The surface this nanobody covers is built mostly from helices. One stretch offers leucines, a proline and a tyrosine, flanked by charged side chains, while another sets small glycine and serine residues among arginines and a lysine. It belongs to a bacterial carboxymuconolactone decarboxylase-like domain-containing protein. All the structures and outcomes described here are a structural model's predictions, plausible but untested by experiment.

The target sequence: MSDTPDVAYLPDIYLGIRDRYPQVADALDGLGRAGEQAGPLDEREQRLTTLGIAVGALAKGAVRSNVRKALGVGCTAEEIRHVAVLAITTAGFPSAVAAMGWIDDVLAEEA

The starting nanobody: QVQLQESGGGLVQPGGSLRLSCAASGFIFSKYWMSWVRQAPEKGLEWVSTINQDGDETYYKDSVKGRFTVSRDNAKNTLYLQMNSLKPEDAAQYYCARDGLTDDDFGFGGIDLRGQGTQVTVSS

Folding the sequences together gives this model.
């Protein structure tokens, strides 16, 4: 098994939780909405911020997912790449380069 | 502004059919997984169905499999739910939502509800 779950299985697991545990799913959704509404950042700002958090955590799937979400709200490729550049001095150069690679892969897929 | 507007609800008899629509604007529709959820009186939100960004993968709660079909038209920024063989337990307010899932990671982004929903009533 790879060091991350197979992408083909993740939606079934997540959606199975929503079907079997709707109260937990409601709580999860409520927490997400509360976080998004808790302060002044707009959706674009939130997407770039959560991308930066994923880069700092060096979580490949989360980085790729947040690139797609940022594109979905109109963030530009240059803005998205800039997030990884900021990681050079905050998360370290090797981690930032790995994240740049993941970012570039998604940007190429969406081109 | 992100907007989701549901329509197509109504009153049907058991065994009947309805087709719900959801018009999306204010975001790039084709880059999001989309979901249908529903809420009956005094109940929590209940997940019904999810479709990926291209429309080639669909997911259903067990109780609606074989009866409901989710689809999307990315050129029209519209999400659909075809509901056949409707049962009284399907009666609810139906909402469409952006889903936090992607091909790469499911995260906890959750269901992003923006509309008023559309009422489905099934009378015996």

Residues are numbered sequentially along each chain, not by an antibody scheme. Each mutant is made from the template, meaning the best design so far.

The first mutation, I111F, is in the nanobody's CDR3 loop, where Ile111 rests against the target's Arg18 and Asp29 and makes a backbone hydrogen bond to the latter. Built from the starting design, this mutant is predicted to be the weaker binder. Phe111 keeps Arg18, but its backbone bond moves to the target's Arg33, and over in CDR1, Ile28 loses its hold on the target's Gly72. The larger ring may be nudging the whole nanobody out of position.

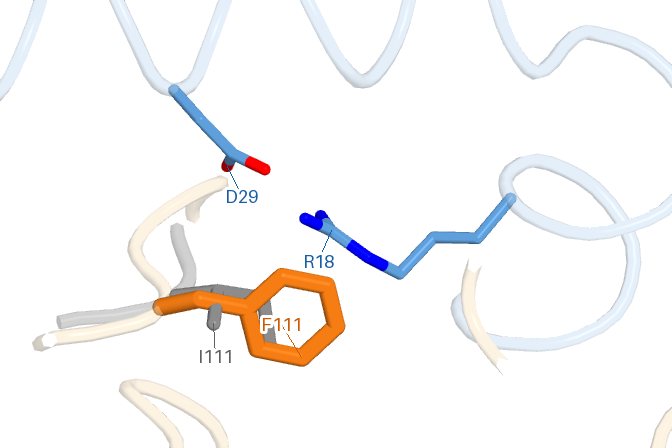
I111F beside the target's Arg18 and Asp29, with the old side chain in gray, the new one in orange and target residues in blue. Dashes in these pictures mark polar contacts in a single prediction; the discussion ignores those that don't recur across predictions.

K31F replaces a CDR1 lysine that touches the target's Leu71 and Gly72 and forms a salt bridge with its Glu110. Bearing this mutation, the nanobody is expected to bind about as strongly as before, so the template stands. Phe31 lies against the target's Arg68 and Glu110, and that packing may offset the lost charge pair.

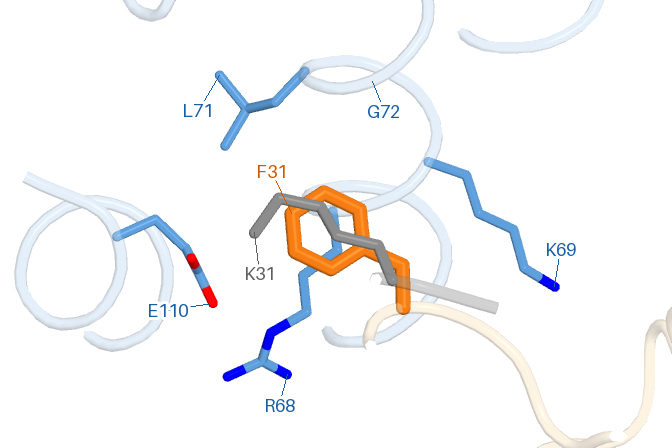
K31F among the target's Arg68, Lys69, Leu71, Gly72 and Glu110.

F106V and F108W come together in CDR3, where Phe106 contacts the target's Leu10 and Tyr14, and Phe108 its Leu28. Introduced into the template, the pair is a predicted improvement for binding and is carried forward. Val106 only grazes Leu10, but Trp108 spreads across the target's Tyr14, Ile17, Arg18, Ala25 and Leu28 and hydrogen-bonds to Asp29. The binder's Asp99 and Gly110 also gain hydrogen bonds to Tyr14. Tryptophan's broad ring and NH donor plausibly suit this partly polar patch, though neither mutation is tested alone.

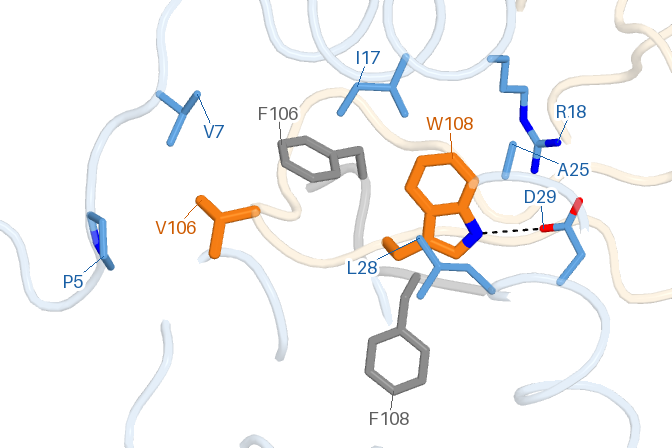
F106V and F108W, with target residues including Ile17, Arg18, Ala25, Leu28 and Asp29.

Y32F takes the hydroxyl off a CDR1 tyrosine that now sits against the target's Gly72. In computed binding, the mutant is improved, and it becomes the template. Phe32 keeps Gly72 and also reaches the neighboring Val73, which suggests that a plain hydrophobic ring settles more easily on this nonpolar spot.

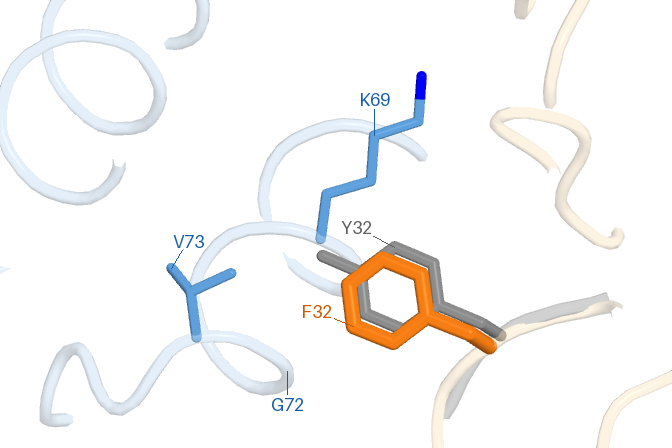
Y32F near the target's Lys69, Gly72 and Val73.

The next mutant combines K31R in CDR1 with D103V in CDR3. Lys31 meets the target's Leu71, Gly72 and Glu110, while Asp103 just brushes its Tyr9 and Arg68. Next to the template, this is modelled as the weaker binder. Arg31 preserves the lysine's contacts and Val103 leans on Arg68, but the binder's Trp108 loses the target's Ile17, Arg18 and Ala25. That loosening may explain the decline, which cannot be assigned to either mutation alone.

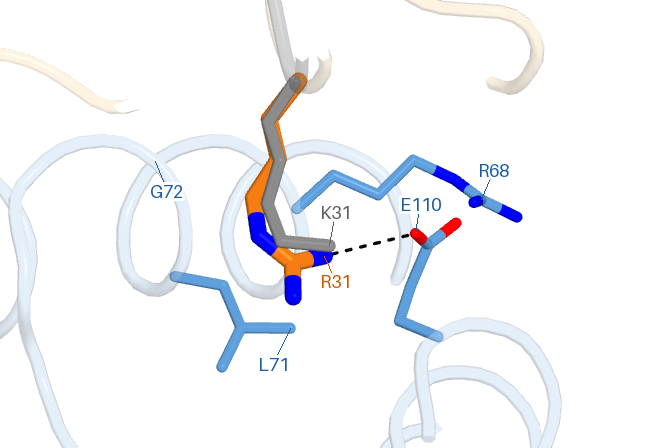
K31R with the target's Arg68, Leu71, Gly72 and Glu110.

Y59L and G107A change CDR2 and CDR3, respectively. Tyr59 covers the target's Pro11 and Leu15, and Gly107 has no lasting contact. With both mutations, the nanobody is predicted to bind less strongly. Leu59 trades Pro11 for the target's Asp12, Ala107 makes a backbone hydrogen bond to its Tyr14, and the binder's Glu57 ends up close to the likewise negative Asp12. The lost ring, the repulsion or a less flexible CDR3 could each contribute.

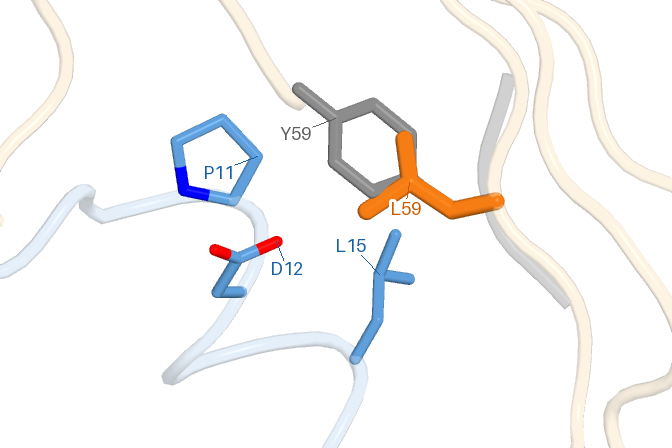
Y59L beside the target's Pro11, Asp12 and Leu15.

D105V and W108R both fall in CDR3. Asp105 skims the target's Tyr9, whereas Trp108 contacts its Ile17, Arg18, Ala25 and Leu28 and bonds to Asp29. Together, these mutations are a predicted setback for binding. Val105 finds the target's Pro11, but Arg108 retains only Leu28. A slender, charged side chain is probably a poor substitute for the wide ring, although the valine may share the blame.

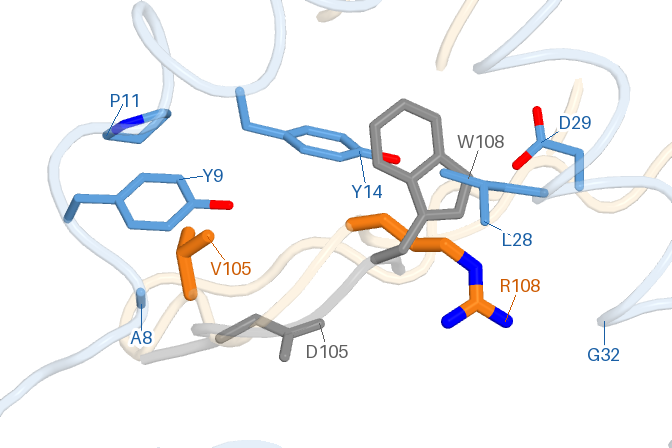
D105V and W108R, with target residues including Tyr9, Pro11, Tyr14, Leu28 and Asp29.

D103S, on its own, removes the charge from the CDR3 aspartate that lightly touches the target's Tyr9 and Arg68. Predicted binding is essentially unchanged, and the template keeps its aspartate. Ser103 makes no stable contact with the target, so this side chain seems to contribute little.

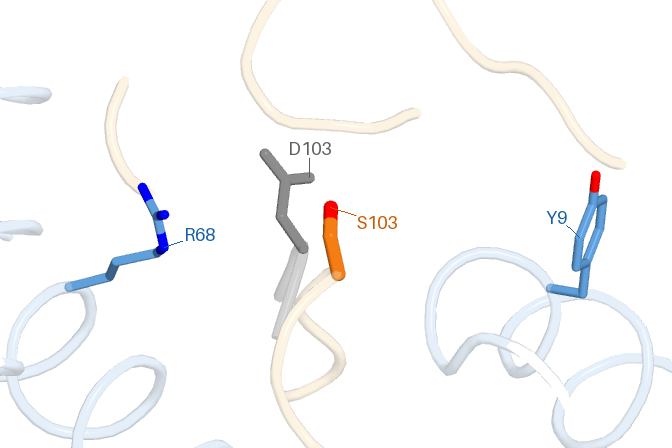
D103S near the target's Tyr9 and Arg68.

T50Y puts a large ring in place of a CDR2 threonine that rests on the target's Leu15. Compared with the template, the mutant is expected to be the weaker binder. Tyr50 keeps Leu15, adds the target's Tyr14 and hydrogen-bonds to its Arg18, but the framework residues Lys61 and Asp62 lose contacts with the target's Asp19. The extra bulk may wedge the framework away, costing more than the new contacts return.

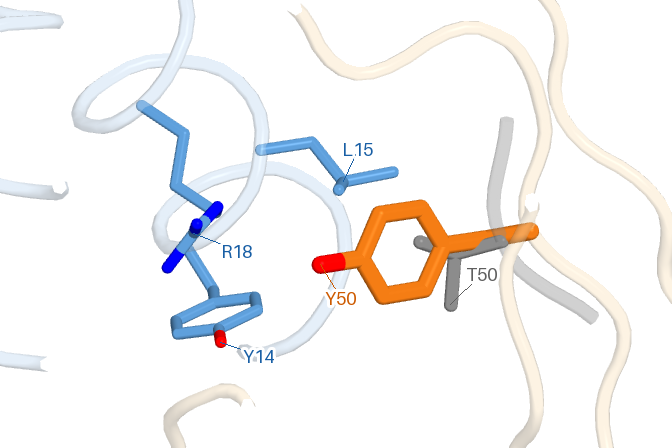
T50Y with the target's Tyr14, Leu15 and Arg18.

L101F alters a CDR3 leucine lying against the target's Tyr14 and Leu15. Carrying this mutation, the nanobody is predicted to bind more strongly, and it becomes the new template. Phe101 gives up Leu15 and nestles against the target's Leu10, Pro11 and Tyr14, a hydrophobic cluster that a flat ring likely covers better. Nearby, the binder's Asp104 and Asp105 gain packing against the target's Arg68 and Gly61, respectively.

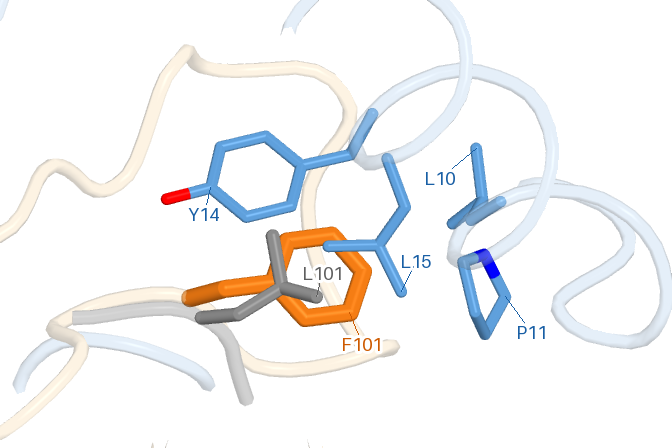
L101F among the target's Leu10, Pro11, Tyr14 and Leu15.

G109H adds a side chain to a CDR3 glycine that hardly reaches the target's Tyr14. In the model, this is a neutral change for binding, and it is not kept. His109 hydrogen-bonds to the target's Lys69, but the binder's Gly110 loses its backbone bond to Tyr14, so gain and loss may cancel.

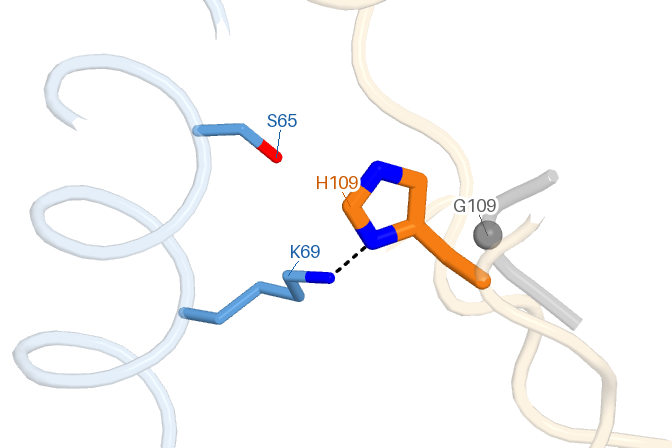
G109H beside the target's Ser65 and Lys69.

Y59F trims the hydroxyl from the CDR2 tyrosine over the target's Pro11 and Leu15. As far as predicted binding goes, the mutant is level with the template, which stays. Phe59 holds both contacts and adds the target's Tyr9, suggesting that the ring can do this job without the hydroxyl.

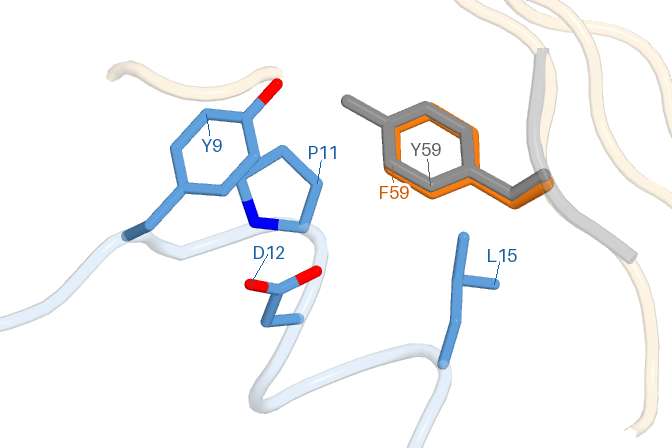
Y59F with the target's Tyr9, Pro11, Asp12 and Leu15.

D112K reverses the charge of a CDR3 aspartate that sits near the target's similarly negative Glu36 and Glu43. The resulting binder is computed to be neither stronger nor weaker, and is set aside. Lys112 replaces the repulsion with a salt bridge to Glu36, so the contacts alone do not explain the lack of gain. One possibility is that water screens these charges.

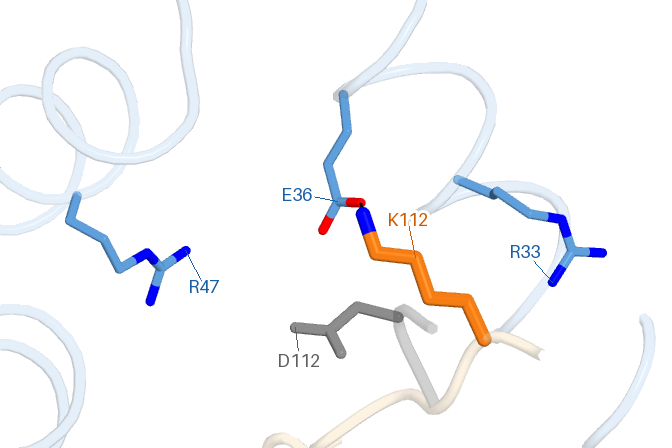
D112K near the target's Arg33, Glu36 and Arg47.

W33F shrinks a CDR1 tryptophan that leans on the target's Pro11. With the smaller ring, the nanobody is expected to bind with much the same strength, and the template is retained. Phe33 has no persistent target contact. Perhaps little is lost because the binder's Tyr59 and Phe101 already cover that proline.

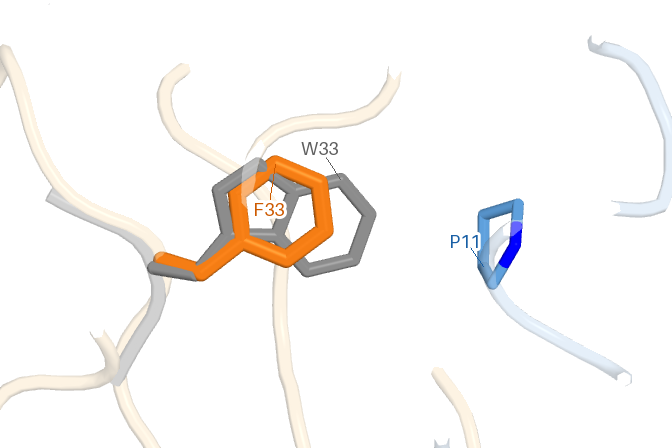
W33F beside the target's Pro11.

D99F replaces the CDR3 aspartate that both touches and hydrogen-bonds to the target's Tyr14. Introduced into the template, it is a large predicted setback for binding. The model cannot place this mutant on the target with confidence, so there are no new contacts to interpret. A phenylalanine side chain cannot make that hydrogen bond, and its bulk might also disturb the loop.

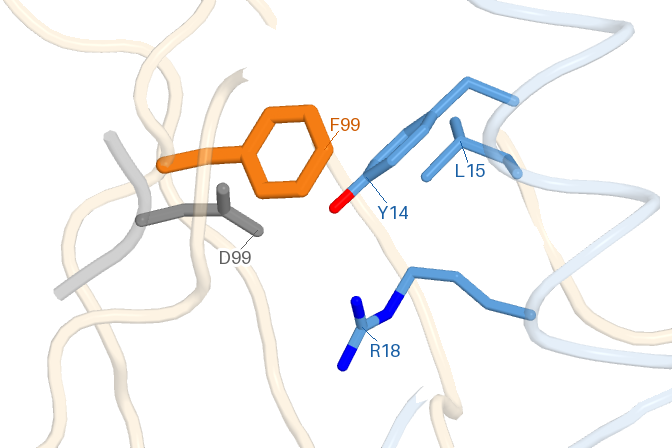
D99F with the target's Tyr14, Leu15 and Arg18.

D103E lengthens the CDR3 aspartate that, in the current template, only grazes the target's Val7 and Leu10. Modelled binding is about the same, so the mutation is left behind. Glu103 reaches the target's Pro11, apparently to little effect, in keeping with the neutral serine at this position.

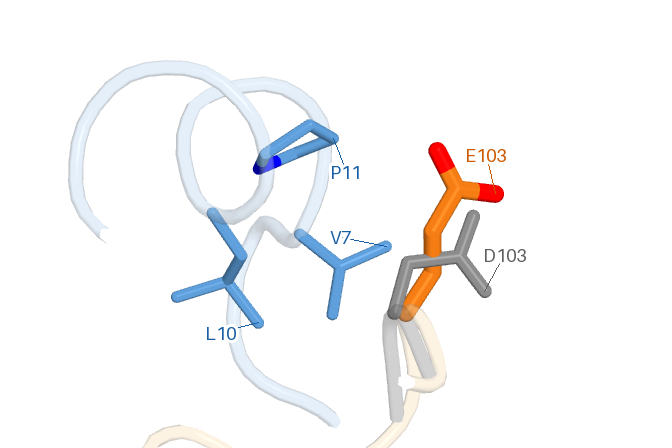
D103E near the target's Val7, Leu10 and Pro11.

G110E places an acidic side chain on the CDR3 glycine whose backbone bonds to the target's Tyr14. Against the template, this mutant is predicted to be neither stronger nor weaker, and it is not adopted. The new glutamate touches the target's Gly32 but approaches its negative Glu36, while the backbone of the binder's Gly109 bonds to the target's Tyr14 and Arg18. The loop seems to compensate by passing the Tyr14 bond to a neighbor.

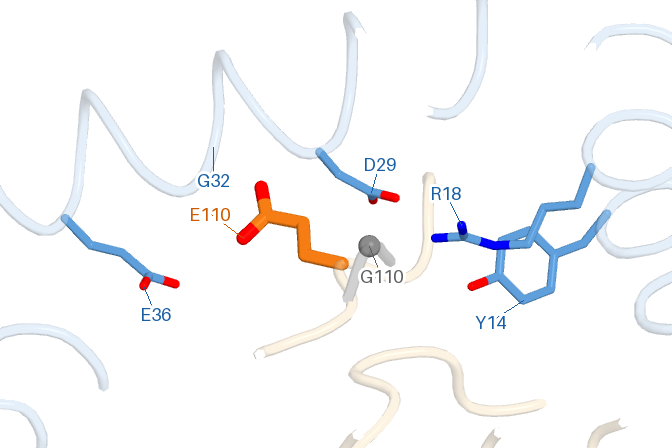
G110E among the target's Tyr14, Arg18, Asp29, Gly32 and Glu36.

The best design overall carries Y32F, L101F, F106V and F108W. It is predicted to bind far better than the starting nanobody, and its interface is modelled with confidence.

Its sequence: QVQLQESGGGLVQPGGSLRLSCAASGFIFSKFWMSWVRQAPEKGLEWVSTINQDGDETYYKDSVKGRFTVSRDNAKNTLYLQMNSLKPEDAAQYYCARDGFTDDDVGWGGIDLRGQGTQVTVSS

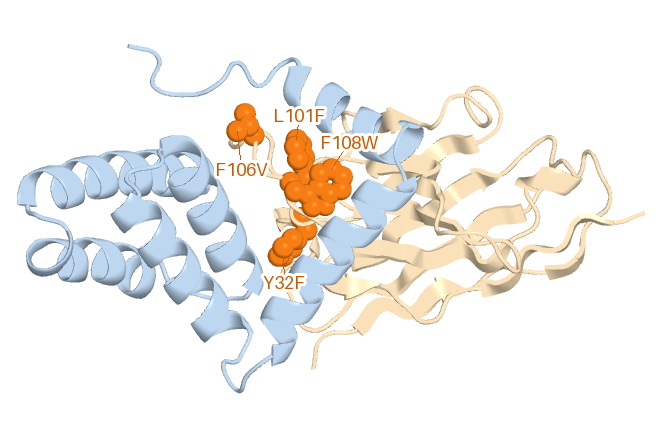
The whole final complex, with the target in pale blue, the binder in pale orange and the side chains that differ from the start as orange spheres.

For this target, the predictions favor aromatic rings in particular places. Phenylalanine suits binder position 101, against the target's Leu10, Pro11 and Tyr14, and position 32, against its Gly72. Tryptophan at 108, introduced alongside valine at 106, spans the target's surface from Tyr14 to Leu28 and bonds to Asp29. Among these rings, the model prefers to keep small polar residues: the binder's Asp99 bonding to the target's Tyr14, and its Thr50 against Leu15.

Around that core, the favored design retains salt bridges from the binder's Lys61 to the target's Asp19, from Arg98 to Glu43, and from Asp104 to Arg64 and Arg68, though none of those binder positions is tested directly. The single mutations tried at binder positions 31, 33, 59, 103, 109, 110 and 112 make little predicted difference. The predictions argue against bulky rings at 50, 111 and especially 99 and, less certainly because the evidence comes from double mutants, against giving up the rings at 59 and 108. A new contact appears most useful when the rest of the nanobody stays well seated.